User: The target is coenzyme PQQ synthesis protein D (PqqD) from Brevibacillus, and the binder is a nanobody.

Target sequence: MMSPYQVNKDIFYDQNAEGIFVLTPEGQTILFEDEVACTLWTHICTKETITLEEMLKEISGKFNVNTENTMITNDIQMFLDELVRHRLLTT

Starting nanobody: EVQLVESGGGLVQPGGSLRLSCAASGFLIQLHGMSWVRQAPGKGLEWIGRIRVSGGTNYNPSLQSLVTISRDNSKNTLYLQMNSLRAEDTATYYCARLRWINGPLDYWGQGTTVTVSS

Predicted starting complex, target first:
Amino acid sequence: MMSPYQVNKDIFYDQNAEGIFVLTPEGQTILFEDEVACTLWTHICTKETITLEEMLKEISGKFNVNTENTMITNDIQMFLDELVRHRLLTT
Amino acid sequence: EVQLVESGGGLVQPGGSLRLSCAASGFLIQLHGMSWVRQAPGKGLEWIGRIRVSGGTNYNPSLQSLVTISRDNSKNTLYLQMNSLRAEDTATYYCARLRWINGPLDYWGQGTTVTVSS
């Protein structure tokens, strides 16, 4: 069982035609350009906590891919690690 | 492990056409934005264009009429079609993967060399 991530609810972000811009707590600007990243962030913003398994389900449902594919799991883990590094999530 | 391998380069005459391939492994190409970049001998990197997860493309305006980026998700392969080639298109061509965050390119191929010469 994977430990959940806590979602930082005090994050400013804005969506336009090119993607989602996020202002981190440290004052950095992040851009989610890709439809996959935008889908994951949009889902995360609706939650207090999230898990890697939950993110896999979101991508599998939206993009018609097999959740047992370890390549997808690795990509999602790296994405979540980046969000933790930027203090958008905490563990 | 993520790998990108370009192929299809070689010698081509001015005015000719060439299609380059980029075989991806370690990730699903349909879930990532992908780009083509080139470097002429002794010159800096020149961005050619990208294909988004949606299938939408964006091109360097100076090259837009000469190139087309496509992919075949079932083969996990990215393509660059080049037409009306000129000597100045002589370069090493690289494919690269866009990061999900901030769009910097995170993985690059080793490149394939195109020489346009009569």

What is the site like?

Advisor: It combines a hydrophobic, largely helical surface, including target V36, I59, F63, I72 and F79, with a strand running from T29 to F32. The target's acidic E33, D34, E35, D75 and E82 lie alongside. Numbering is sequential along each chain, with no antibody scheme. Every structure and outcome here is computed, and none is measured.

User: Binder L31 in CDR1 sits against target V36, I59, F63, V65 and I72. In CDR2, V53 contacts target D34, E35, V36 and F63, and S54 grazes E35. N102 in CDR3 touches target I30 and hydrogen-bonds to the backbone of target L31. Does L31K/V53N/S54N/N102Y gain or lose predicted affinity?

Advisor: It is predicted to lose a great deal, and no reliable pose emerges. Putting charged and polar groups against a hydrophobic surface is a plausible cause, though no change is isolated.

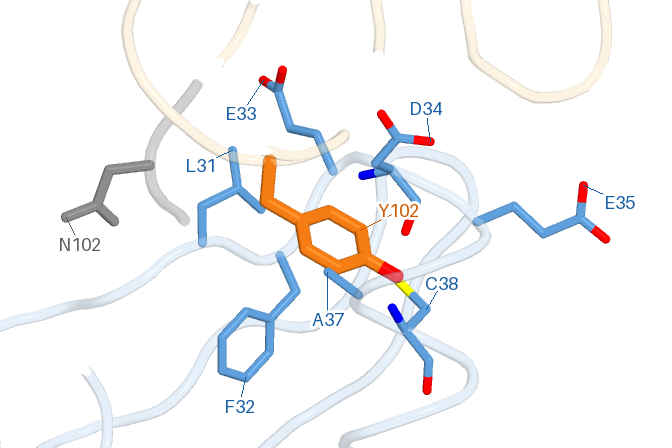
N102Y is overlaid on the earlier pose, with the old side chain gray, the new one orange and target residues, including L31, F32 and E33, blue. Here and below, any dashes link polar atoms that lie close in one sampled model; only those that persist from model to model count as bonds in the text.

User: Binder H32 hydrogen-bonds to target D75, while L98 has no stable contact. What is the predicted outcome of H32Y/L98I?

Advisor: An improvement, making this the current lead. Y32 keeps the hydrogen bond and also rests against target D75, while I98 makes no lasting contact. The larger ring may fit more closely, but either change could be responsible.

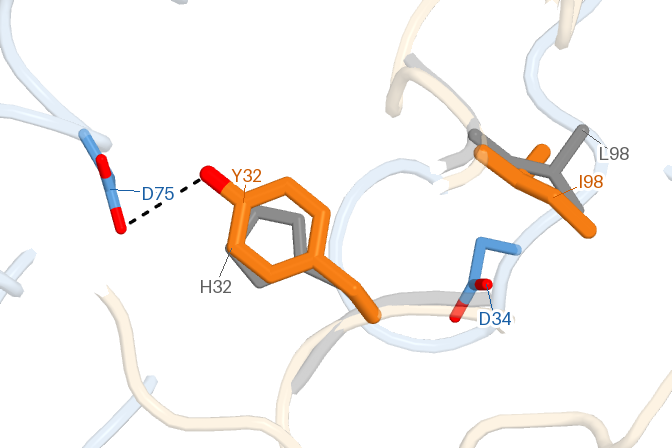
H32Y/L98I is shown with target D34 and D75.

User: Binder V53 nestles against target D34, E35, V36 and F63. Is modelled binding weaker or stronger with V53I?

Advisor: Much weaker, by prediction. Isoleucine touches the same residues, so the contacts don't explain the loss. Perhaps there is too little room for its extra carbon.

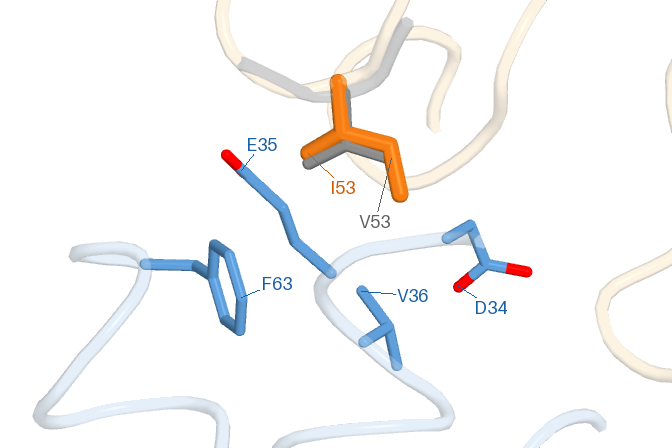
V53I is shown with target D34, E35, V36 and F63.

User: Binder L31 occupies the hydrophobic patch, G33's backbone bonds to target D34, R52 brushes target E35, and R99 forms a salt bridge with target E82. Does L31I/G33S/R52S/R99T strengthen predicted binding?

Advisor: No, it is expected to weaken. S33 and S52 add hydrogen bonds to target D34 and E35, but I31 reaches only target V36 and I72, and the salt bridge disappears. The new bonds may not make up for the lost packing.

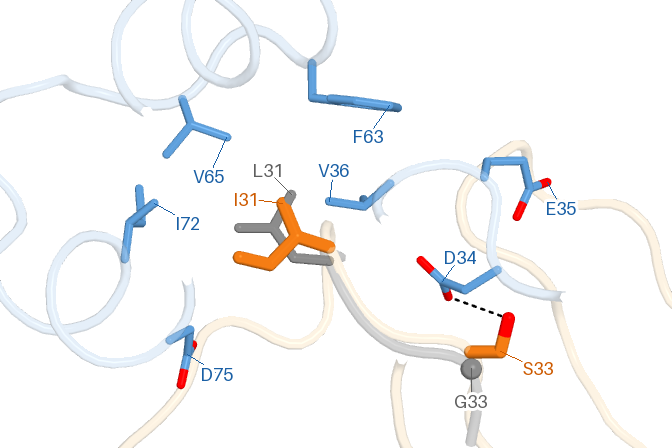
L31I/G33S is shown with target residues including D34, V36 and I72.

User: Binder R52 only skims target E35, whereas N102 bonds to target L31's backbone through both its backbone and its side chain. Quick question: does R52Y/N102I bind better in the model?

Advisor: No, it is predicted to bind worse. Y52 leans on target D34, and I102 keeps the backbone bond and touches target L31. Isoleucine cannot make the side-chain hydrogen bond, which may be the cost.

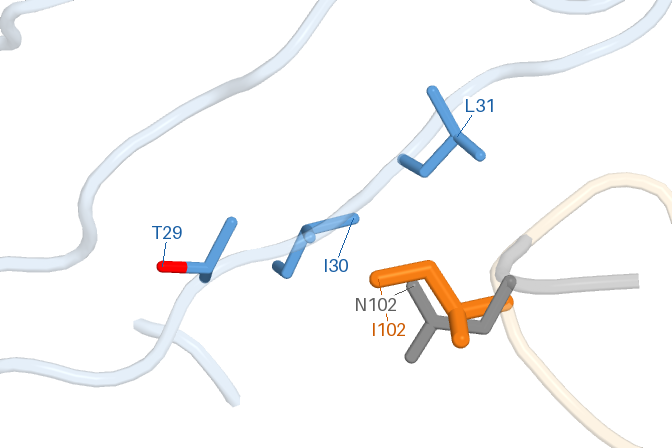
N102I is shown with target T29, I30 and L31.

User: Binder F27 grazes target M71 and D75, Y32 bonds to D75, V53 lies against target V36 and F63, and N102 holds the strand. Does F27L/Y32M/V53I/N102L gain or lose computed affinity?

Advisor: Computed affinity falls sharply, with no dependable pose. V53I is already costly alone, and removing the hydrogen-bonding side chains at binder positions 32 and 102 may compound that.

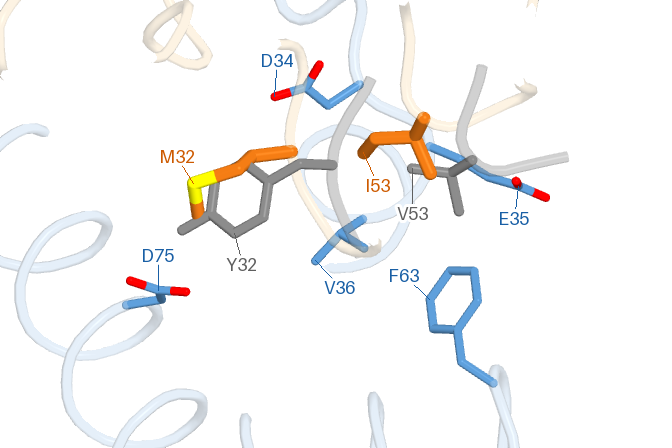
V53I/Y32M is shown with target residues including V36, F63 and D75.

User: The next step is L31G/Y32D/R52G/S54G. In the current lead, L31 fills the hydrophobic patch, Y32 bonds to target D75, and R52 brushes target E35, to which S54 now hydrogen-bonds. What is the expected outcome?

Advisor: A large reduction in predicted binding, with the pose left uncertain. Likely contributors are the loss of leucine's packing and an aspartate placed beside the like-charged target D75.

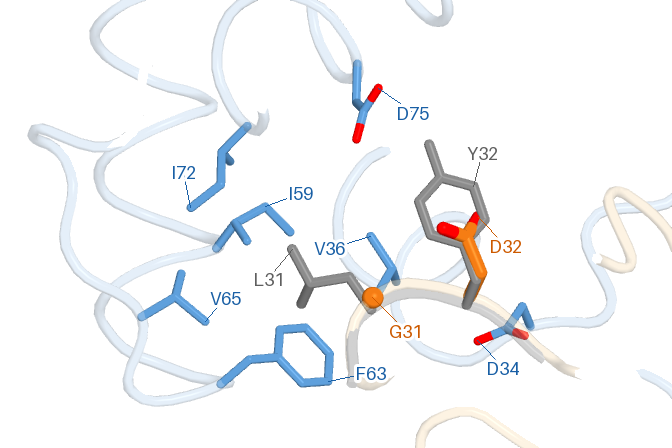
L31G/Y32D is overlaid on the earlier pose near target V36, F63, I72 and D75.

User: Binder W100 in CDR3 lies against target V36, A37, D75, I76 and F79. Weaker or stronger in the model with W100S?

Advisor: Far weaker, and the model cannot place the binder reliably. This single change shows how much the prediction depends on tryptophan, probably because its broad ring covers a nonpolar surface that serine cannot.

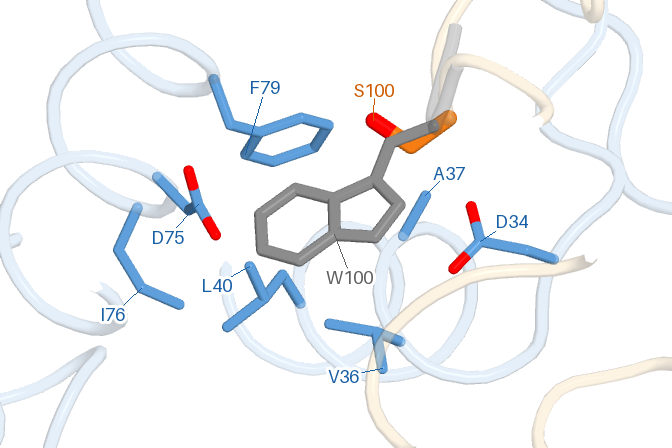
W100S is shown with target residues including V36, A37, I76 and F79.

User: Binder N58 in CDR2 has no persistent target contact. Does N58D strengthen predicted binding?

Advisor: No, predicted binding stays about the same, so the change is not kept. Aspartate makes no stable contact either, and is presumably too distant for its charge to matter.

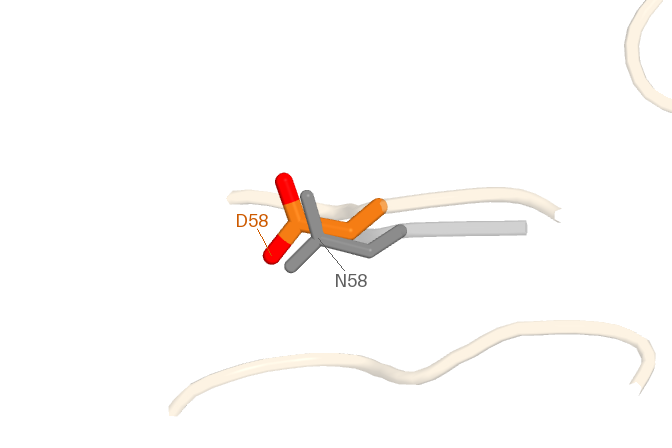
N58D is shown with no target residue near enough to draw.

User: Binder G26 skims target M71, G33's backbone bonds to target D34, and L31 and W100 cover the hydrophobic surface around target V36. Is G26I/L31F/G33A/W100S expected to bind better?

Advisor: No, it is expected to bind far worse, and no trustworthy pose appears. W100S alone could account for that, so this step says little about the other changes.

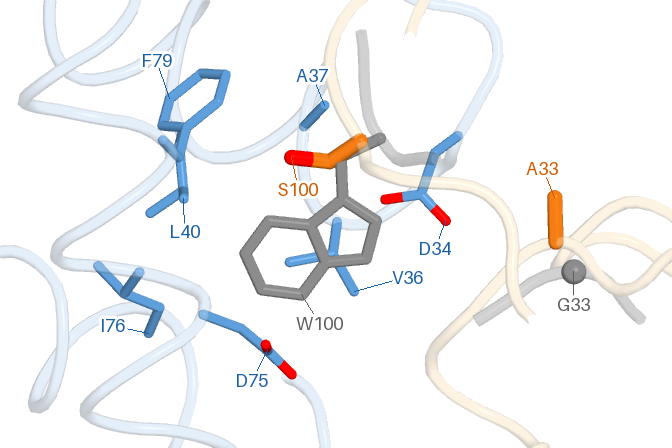
W100S/G33A is shown with target residues including D34, V36 and F79.

User: Binder G26 and F27 lightly touch target M71, with F27 also grazing D75. R99 pairs with target E82, and N102 bonds to the strand. Does G26N/F27M/R99A/N102Y gain or lose predicted affinity?

Advisor: It gains predicted affinity and becomes the current lead. N26 and M27 only brush target M71, and A99 gives up the salt bridge and grazes target E33. Y102 keeps the backbone bond but trades the side-chain bond for contact with target I30. Binder W100 gains a backbone hydrogen bond to target E33, so CDR3 may settle better, though no single change can take the credit.

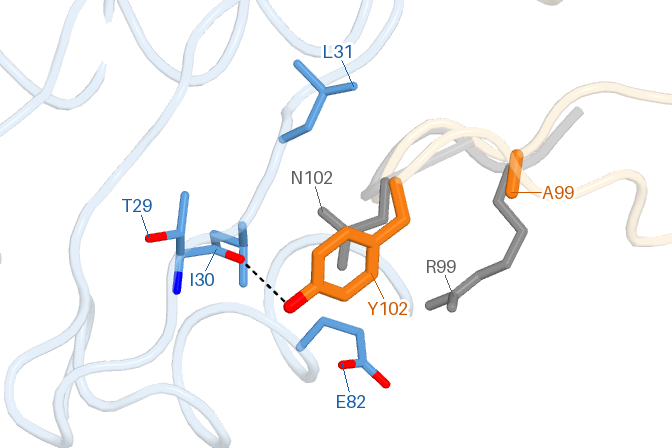
N102Y/R99A is shown with target T29, I30, L31 and E82.

User: Binder Y102 now rests on target I30 and pairs backbones with target L31. What is the computed outcome of Y102N?

Advisor: An improvement, and this becomes the current lead. Asparagine restores the side-chain bond to target L31's backbone, which probably suits a strand edge better than ring packing does. Binder W100 also picks up target L40 and leaves I76. The previous gain therefore appears to come from somewhere within G26N/F27M/R99A.

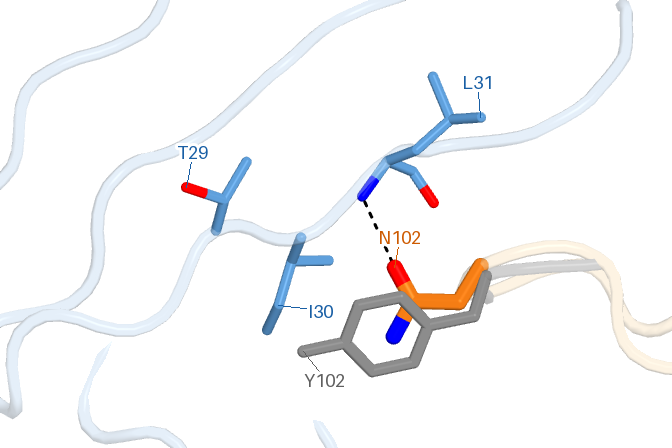
Y102N is shown with target T29, I30 and L31.

User: Binder Q30 touches target V65, and N102 again bonds to the strand. Is predicted binding weaker or stronger with Q30F/N102F?

Advisor: Much weaker, by prediction. F30 still touches target V65, while F102 contacts target I30 and retains only the backbone bond. Binder W100 loses target L40. The missing amide may contribute, but Q30F's share is unknown.

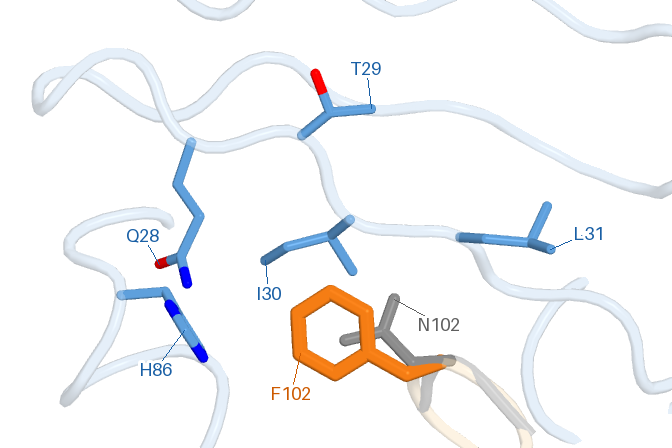
N102F is shown with target residues including T29, I30 and L31.

User: Does N102L alone, replacing the binder amide that bonds to target L31's backbone, strengthen modelled binding?

Advisor: No, modelled binding gets far weaker. Leucine keeps the backbone pairing but loses the side-chain bond, and binder W100 loses its bond to target E33 while regaining I76. Since leucine is close to asparagine in size, polarity seems to be what this position needs.

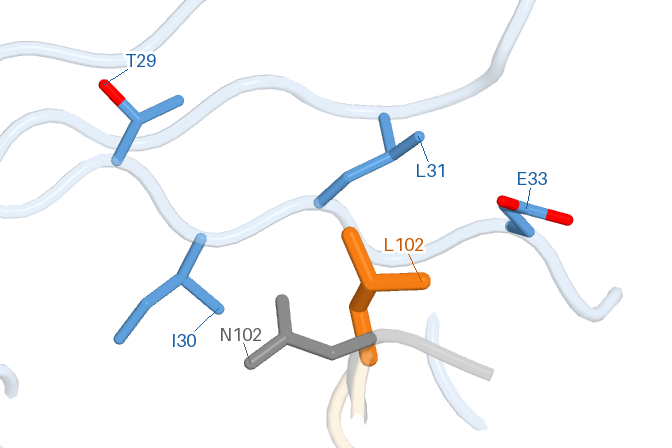
N102L is shown with target T29, I30, L31 and E33.

User: Binder N26 makes glancing contact with target M71. Quick question: is N26R predicted to bind better?

Advisor: No, predicted binding is about the same, and N26 stays. Arginine also just brushes target M71, suggesting a tolerant position at the rim.

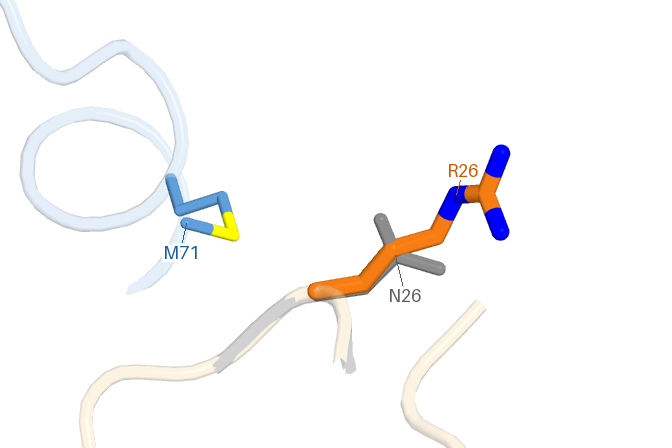
N26R is shown with target M71.

User: Binder M27 grazes target M71, L28 sits on target V65, M71 and I72, and L31 and V53 share target V36 and F63. Does M27L/L28W/L31F/V53W gain or lose expected affinity?

Advisor: Expected affinity drops steeply. L27 has no stable contact, W28 shifts to target N69, F31 loses target I59 and F63, and W53 keeps only target E35 and F63. The larger rings probably cannot seat where the smaller side chains fit.

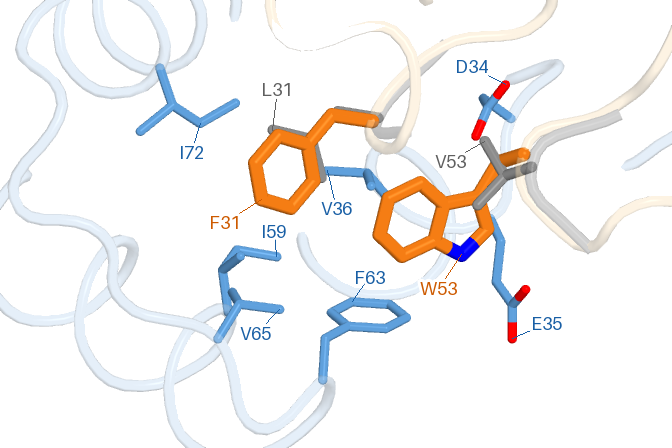
L31F/V53W is shown with target residues including E35, V36, I59 and F63.

User: Binder L28 lies on the patch around target V65, I98 now touches target E33, W100 covers the helices and bonds to E33, and N102 holds the strand. What is the predicted outcome of L28Y/I98R/W100V/N102V?

Advisor: A large reduction. Y28 bonds to target N66's backbone, and R98 and R97 form salt bridges with target E33 and D75. However, V100 hardly reaches the helices, and V102 touches target L31 without hydrogen bonds. The added polar contacts apparently cannot offset those losses.

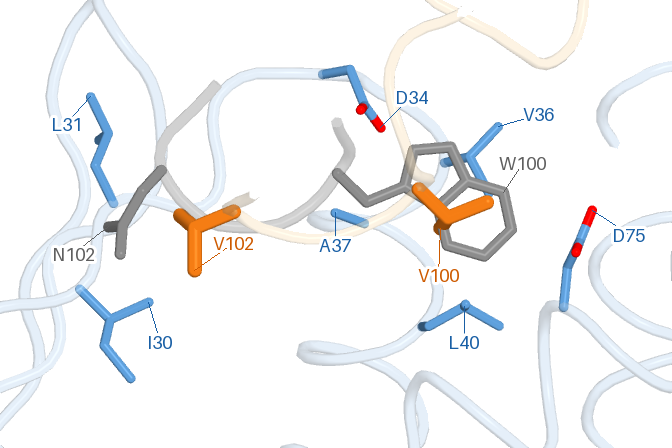
W100V/N102V is shown with target residues including L31, V36, L40 and D75.

User: Binder L31 still contacts target V36, I59, F63, V65 and I72, while G33 now just skims target D34. Weaker or stronger in the model with L31E/G33N?

Advisor: Far weaker in the model, with no credible pose. Glutamate would put a charge into a hydrophobic patch on an already acidic surface, and asparagine may crowd the space glycine leaves.

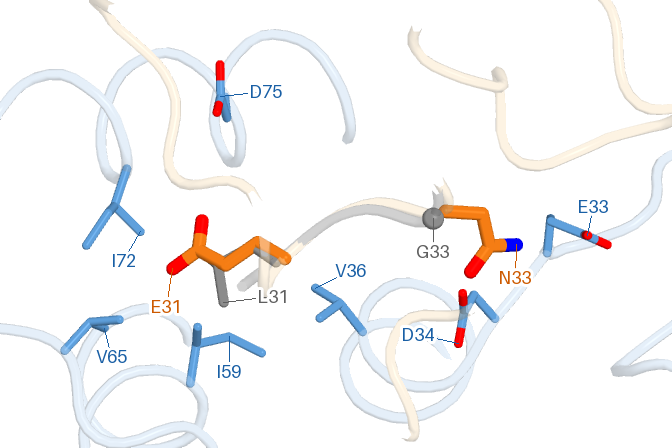
L31E/G33N is overlaid on the earlier pose near target D34, V36, I59 and I72.

User: Which design ranks highest overall?

Advisor: The one carrying G26N/F27M/H32Y/L98I/R99A. It is predicted to bind far better than the start, and its interface is modelled with confidence.

Its sequence: EVQLVESGGGLVQPGGSLRLSCAASNMLIQLYGMSWVRQAPGKGLEWIGRIRVSGGTNYNPSLQSLVTISRDNSKNTLYLQMNSLRAEDTATYYCARIAWINGPLDYWGQGTTVTVSS

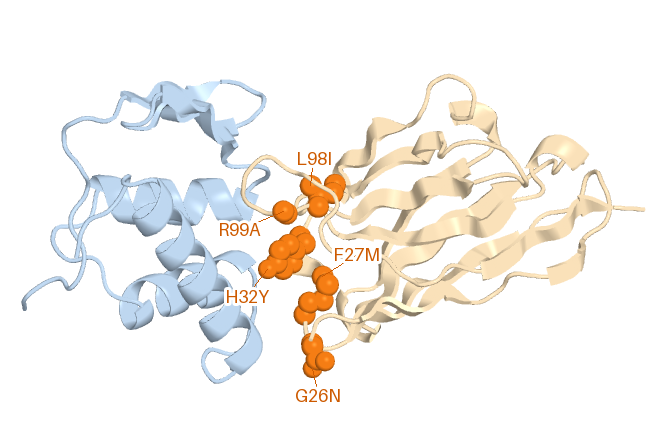
The whole final complex is shown with the target pale blue, the binder pale orange and side chains that differ from the start as orange spheres.

User: What does this target want from a binder?

Advisor: The predictions favor closely fitted hydrophobic side chains on the helices and hydrogen bonds along the strand. Single changes give the clearest evidence. They support a broad tryptophan at binder position 100, over target V36, A37, L40 and F79, and a compact valine at binder position 53, beside target V36 and F63. They also support asparagine at binder position 102, bonding to target L31's backbone.

Combined changes suggest keeping binder L28 and L31 on the patch around target V65 and I72, and binder Y32 against target D75. Binder R50 pairs with target E33 and I101 contacts target F32, F79 and E82, but neither is varied. Binder positions 26 and 58 look tolerant, and the top design does without the R99 salt bridge.

The predictions argue against shrinking binder W100, enlarging V53 or giving position 102 a hydrophobic or aromatic side chain. Less directly, they disfavor charge at binder position 31 and bulky rings at 28 or 31.